# Shaping a minibinder against a Deinococcus GntR-type domain

The target is a Deinococcus protein with a GntR-type helix-turn-helix domain, a fold known for binding DNA. The site combines a helical face with neighbouring strands and loops, and the binder is a 66-residue miniprotein.

Target sequence: MLHLRVDPHSGIPIYLQILTTIKDAIEHGVLRQGDTLPTVRQLATEHRIAPNTVMKAYSELQREGLIESRPGVGTVIIAPSTTTRDLRVNSAIEHFRDAALRLRGLGVPRTTLQEVLSETYGTEEP

Starting binder: SRDELLEKLRNSPDFRDYFQLFLNQFGGEFGKPDVTVEDVLRDPEYAAPLVEEFLQEFPDEIYEID

All structures and binding effects here are computed predictions, not bench measurements.

At the start, the binder's second helix makes most of the contacts. Its Y18, L21 and F26 gather around target M55, while its N24 and Q25 hydrogen-bond to target S69, V40 and T75. Binder E29 and E53 form salt bridges with target R41, and binder F58 covers target P51, N52 and M55. Each round makes substitutions in the template, the best design so far, and is compared with it.

## Round 1: N24→V

With N24→V, predicted binding goes up. The asparagine, on helix 2, hydrogen-bonds to target S69 and touches P71. Valine gives up those bonds but lies against target S69, R70, P71 and G74. Binder P33 also gains a backbone hydrogen bond to target G72 and binder T36 meets P71, although binder F58 loses target P51. A compact nonpolar group probably lets the binder settle closer to this turn. V24 enters the template.

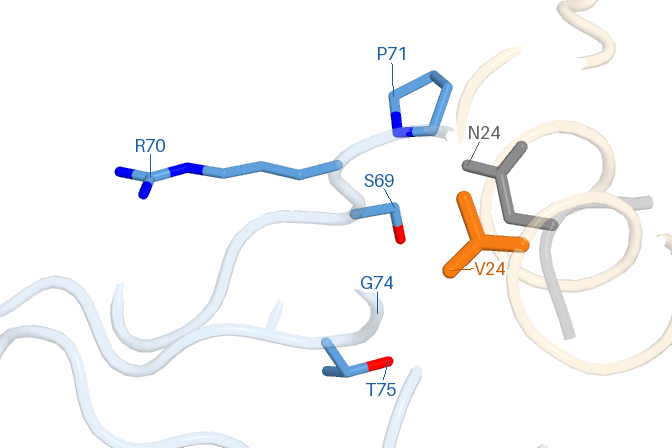
N24→V beside target S69, R70, P71 and G74, with the old side chain gray, the new one orange and target residues blue. The close-ups each come from a single predicted structure, whose polar contacts are dashed; some don't hold up in repeat predictions, and the text doesn't count them.

## Round 2: F26→Y

Modelled binding after F26→Y remains comparable. Phenylalanine, on helix 2, rests against target V40, R41 and M55, whereas tyrosine only grazes V40, R41 and P51. The looser contact has no evident cost, but the hydroxyl finds no partner. The template keeps F26.

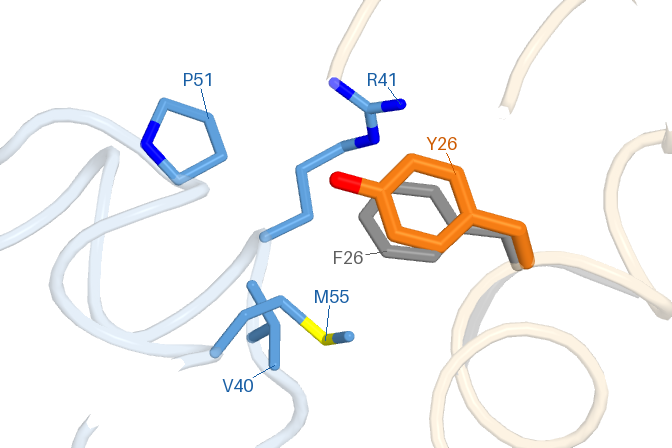
F26→Y with target V40, R41, P51 and M55.

## Round 3: Y18→L + E57→L

The prediction for Y18→L + E57→L is a setback. The Y18 ring on helix 2 covers target M55 and S59, which the smaller leucine scarcely reaches. Binder position 57 is marginal either way, brushing target P51 before and N52 after. Lost coverage is the likelier cause, though the pair is not separated. Neither is kept.

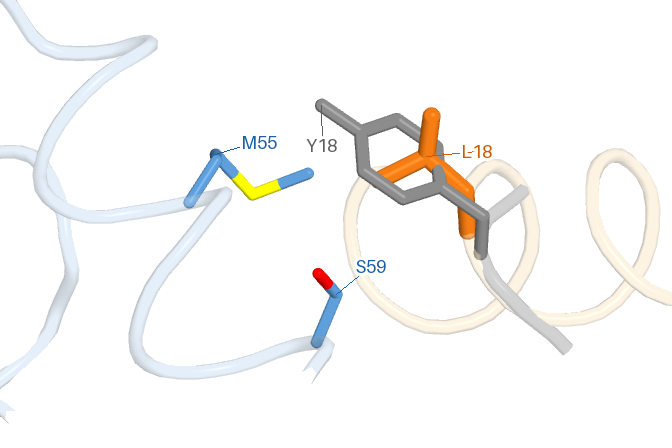
Y18→L with target M55 and S59.

## Round 4: V24→F + D34→E + E57→Q

V24→F + D34→E + E57→Q is expected to lower affinity. Phenylalanine retains target S69 and P71 but loses R70 and G74. In the binder's loop, E34 trades the aspartate's hydrogen bond to the target G72 backbone for contact with P71, while Q57 stays peripheral. Binder F58 regains target P51, but the P33 and T36 contacts from round 1 vanish. The bulky ring may hold the loop away from the target's turn. The template stands.

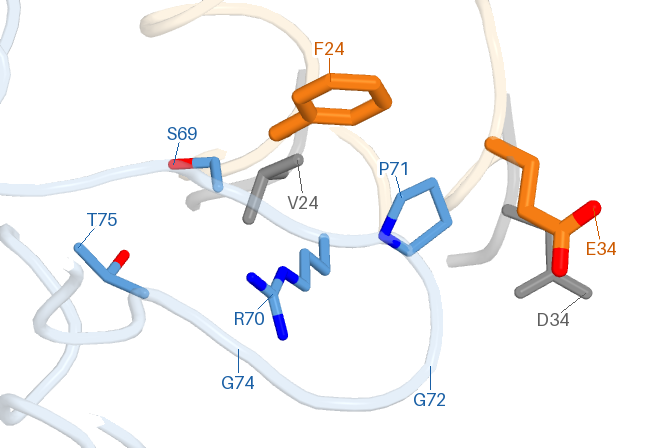
V24→F + D34→E around target S69, R70, P71, G72 and G74.

## Round 5: Y18→D + E29→Y + E53→M

With Y18→D + E29→Y + E53→M, computed binding falls steeply. D18 gains a hydrogen bond to target S59 and a salt bridge with R63, but leaves M55. Both salt bridges to target R41 disappear: binder Y29 merely leans on it, and M53 makes no lasting contact. Binder F26 loses R41 too. The new ion pair apparently cannot repay the loss of a ring and two acidic partners, and all three substitutions are dropped.

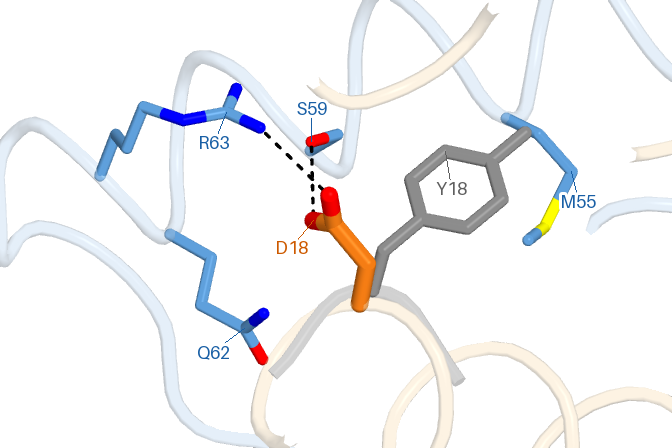
Y18→D with target M55, S59, Q62 and R63.

## Round 6: Q25→N + D34→E

Predicted binding after Q25→N + D34→E improves. Like the glutamine, N25 touches target V40 and hydrogen-bonds to its backbone. It also restores the bond to target T75, present at the start but missing from the template, so the shorter amide may fit better between these partners. E34 rests against target G72 instead of hydrogen-bonding to it, and binder F58 recovers target P51. The credit cannot be divided, and both substitutions are carried forward.

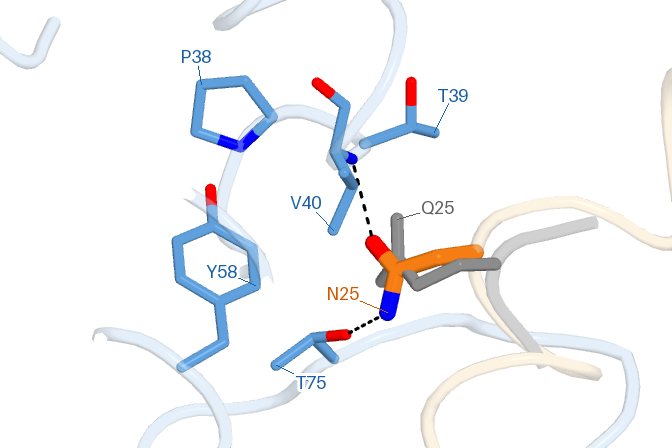
Q25→N with target P38, T39, V40, Y58 and T75.

## Round 7: F26→Y + K32→M + E52→D

F26→Y + K32→M + E52→D comes out as a neutral change in the model. Tyrosine keeps only V40 of the phenylalanine's target partners, V40, R41 and M55. Binder positions 32, in the loop, and 52, on helix 4, have no persistent contact before or after. Either ring again seems acceptable at 26, and the template is unchanged.

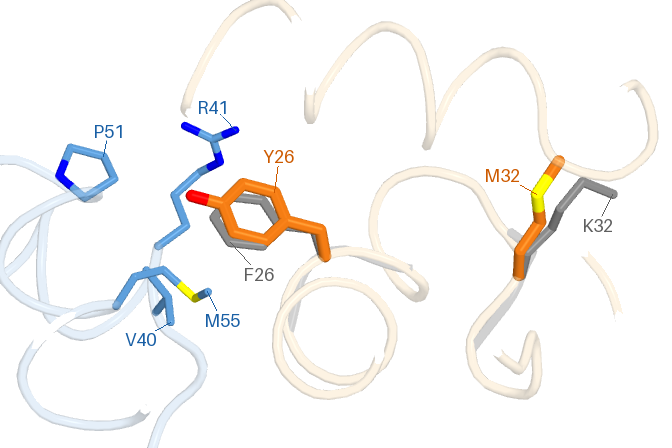
F26→Y + K32→M, with target V40, R41, P51 and M55.

## Round 8: L21→H + P33→A + F58→W

L21→H + P33→A + F58→W is expected to lower affinity sharply. The binder can no longer be placed reliably, so there are no new contacts to read. In the template, L21 sits against target M55, Y58 and S59, P33 bonds to target G72, and binder F58 covers target P51, N52 and M55. A polar ring, a more flexible loop or a larger aromatic could each disturb that arrangement. None is kept.

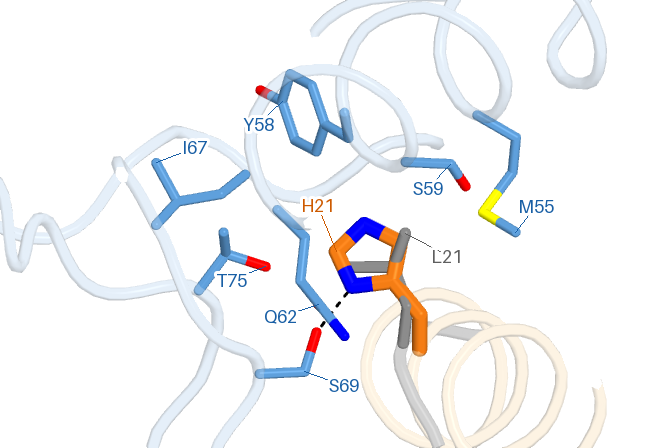
L21→H with target M55, Y58, S59 and Q62.

## Round 9: L21→I + F22→R + E61→V

With L21→I + F22→R + E61→V, predicted binding drops a long way, again without a trustworthy model of the complex. Binder F22 and E61 only skim target M55 and N52, respectively, in the template. Isoleucine's branching may fit L21's niche poorly, or arginine at 22 may upset the binder's own core, but the cause is unresolved. The template stays.

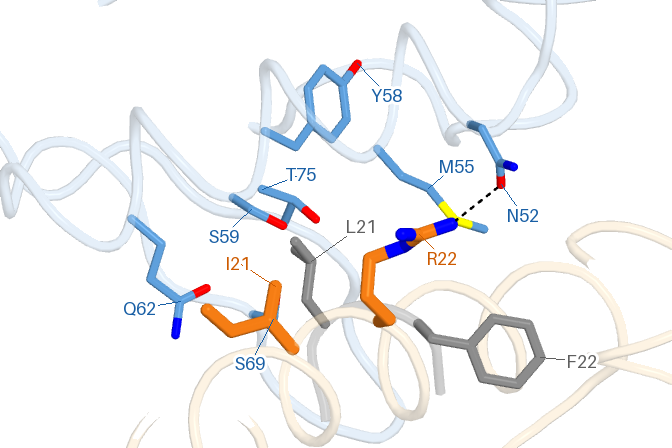
L21→I + F22→R with target N52, M55, Y58 and S59.

## Round 10: D60→E + E61→A + D66→Q

Computed binding after D60→E + E61→A + D66→Q improves. On helix 5, D60 has no stable target contact, while the longer glutamate hydrogen-bonds to target N52. A61 gives up a faint touch on N52, and the terminal residue stays clear of the target. The new bond is a plausible explanation, though the set also removes two negative charges. All three join the template.

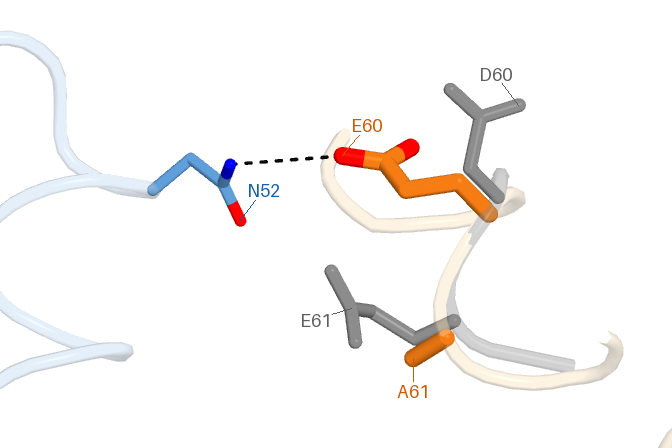
D60→E + E61→A near target N52.

## Round 11: E34→I

The prediction for E34→I is a large setback. Isoleucine adds target P71 to the glutamate's contact with G72, and the backbone of binder F26 gains a hydrogen bond to target R41. However, binder P33 loses its backbone bond to G72, and V24 loses target R70. The nonpolar side chain seems to shift the loop out of register. E34 stays.

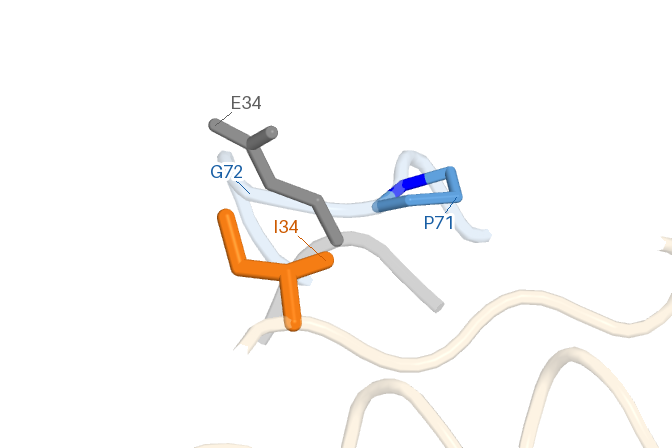
E34→I with target P71 and G72.

## Round 12: E34→A

E34→A is expected to weaken affinity greatly. Alanine touches target P71 in place of G72, and the same P33 and V24 contacts are lost. Since small and large nonpolar residues both do this, bulk is an unlikely cause. An acidic or polar group probably helps position the loop, although E34 shows no salt bridge to the target. The glutamate is retained.

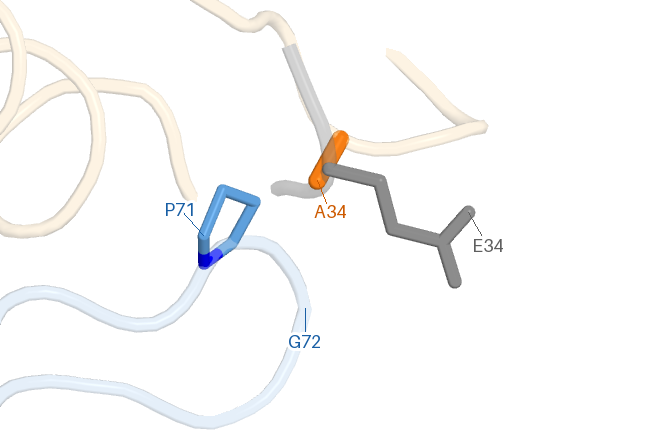
E34→A with target P71 and G72.

## Round 13: L21→F + F26→Y + E29→R

With L21→F + F26→Y + E29→R, modelled binding plunges, and no dependable placement emerges. Y26 is tolerated in rounds 2 and 7, so suspicion falls on the others. Phenylalanine may crowd the space by target M55 and Y58, and arginine replaces a salt-bridge partner of target R41 with a like charge. The set is discarded.

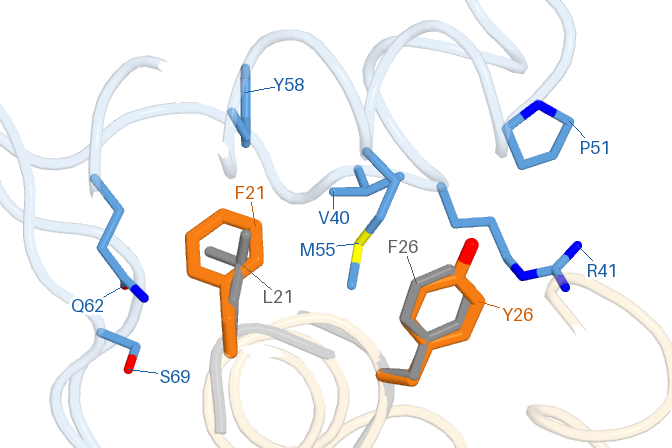
L21→F + F26→Y with target V40, R41, M55 and Y58.

## Round 14: Q20→L + F58→S

Predicted binding after Q20→L + F58→S deteriorates badly. L20, on helix 2, firms up a glancing contact with target S69 and P71, and binder F26 picks up target M55. Serine at binder position 58 hydrogen-bonds to target N52 but abandons the ring's coverage of P51 and M55. Exposing that nonpolar patch probably outweighs the gains. The template holds.

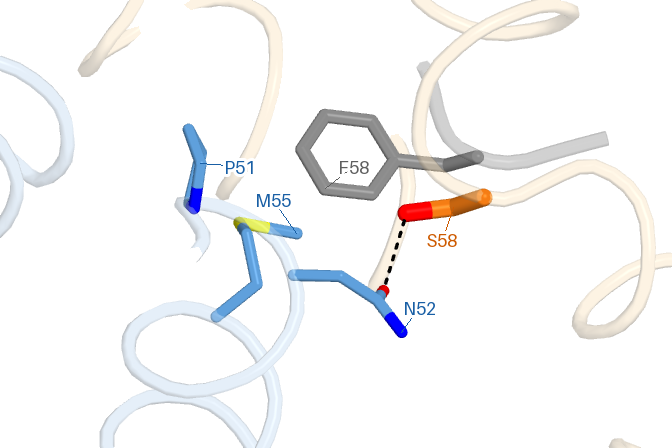
F58→S with target P51, N52 and M55.

## Round 15: D17→S

D17→S is predicted to be a neutral change. This helix 2 residue hydrogen-bonds to target Q62 through its backbone, which serine does equally well. The template keeps D17.

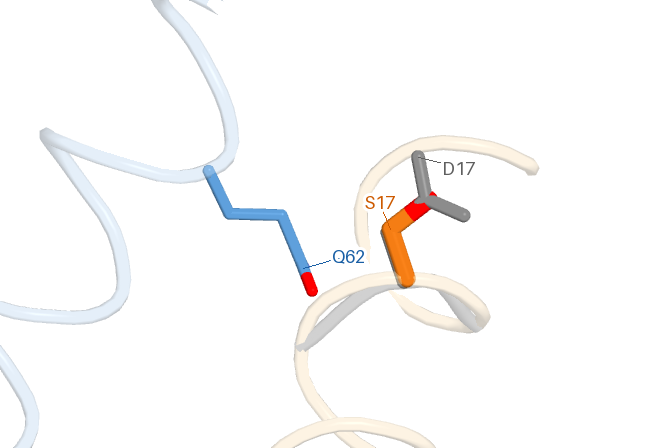
D17→S with target Q62.

## Round 16: D17→Y + L21→S + N25→Q

D17→Y + L21→S + N25→Q is expected to cut affinity severely. Y17 leans on target Q62 without the backbone bond. S21 hydrogen-bonds to target S69 but leaves M55, Y58 and S59. Q25 preserves the bonds to target V40 and T75 and adds contact with Y58. Losing the leucine's hydrophobic contact is the likeliest cause, though it is not isolated. None is adopted.

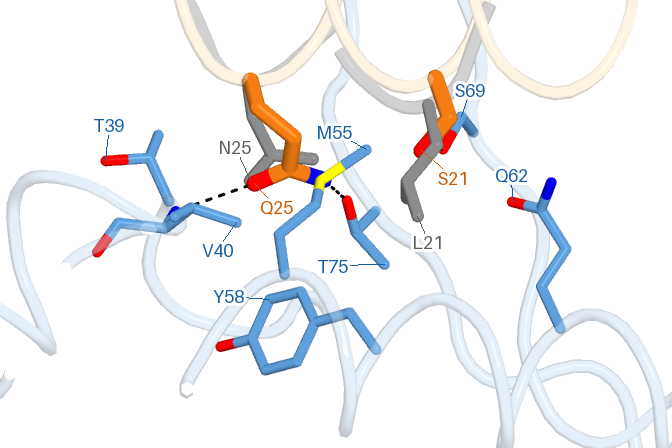
N25→Q + L21→S with target V40, M55, Y58, S69 and T75.

## Round 17: N11→T + D17→K

With N11→T + D17→K, predicted binding stays put. Binder position 11, on helix 1, makes no sustained contact with either residue, and K17 keeps the backbone bond to target Q62. Even reversing the charge seems to matter little here. The template is unchanged.

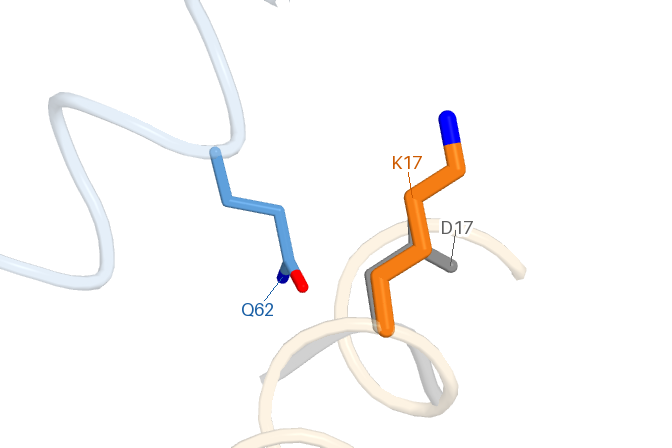
D17→K with target Q62.

## The final design

The best design is the round 10 template, carrying N24→V + Q25→N + D34→E + D60→E + E61→A + D66→Q. It is predicted to bind far better than the starting binder, and its interface is modelled with confidence.

Final binder: SRDELLEKLRNSPDFRDYFQLFLVNFGGEFGKPEVTVEDVLRDPEYAAPLVEEFLQEFPEAIYEIQ

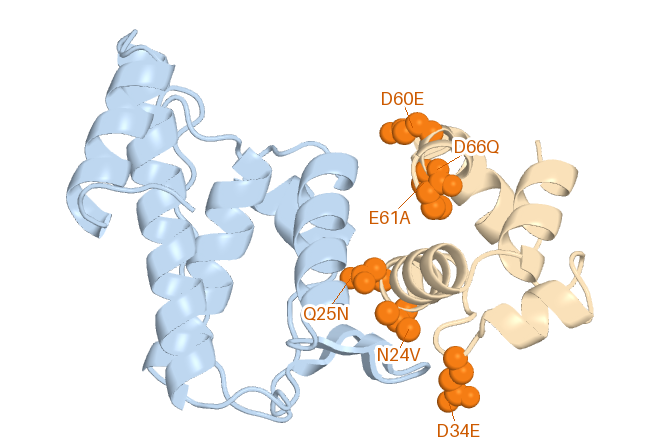
The final complex, with the target pale blue, the binder pale orange and side chains that differ from the start as orange spheres.

## What this target wants

On the target's helical face, the predictions favor hydrophobic cover over P51, M55 and Y58, supplied by binder Y18, L21 and F58, with an aromatic at binder position 26 beside target V40. Every design replacing L21 fares far worse, though always with other substitutions present. Target R41 appears to want acidic partners, here binder E29 and E53.

At the target's S69 to G74 turn, the predictions favor compact valine at binder position 24 and an acidic residue at 34, with the P33 backbone bonded to target G72. A short amide at binder position 25 links target V40 and T75, and binder E60 reaches target N52, though both arrive in combinations. Binder position 17 accepts aspartate, serine or lysine.

The changes to avoid, on these predictions, are nonpolar residues at binder position 34, probably a bulky ring at 24, loss of the acids around target R41, and trading broad hydrophobic contact for an isolated polar bond.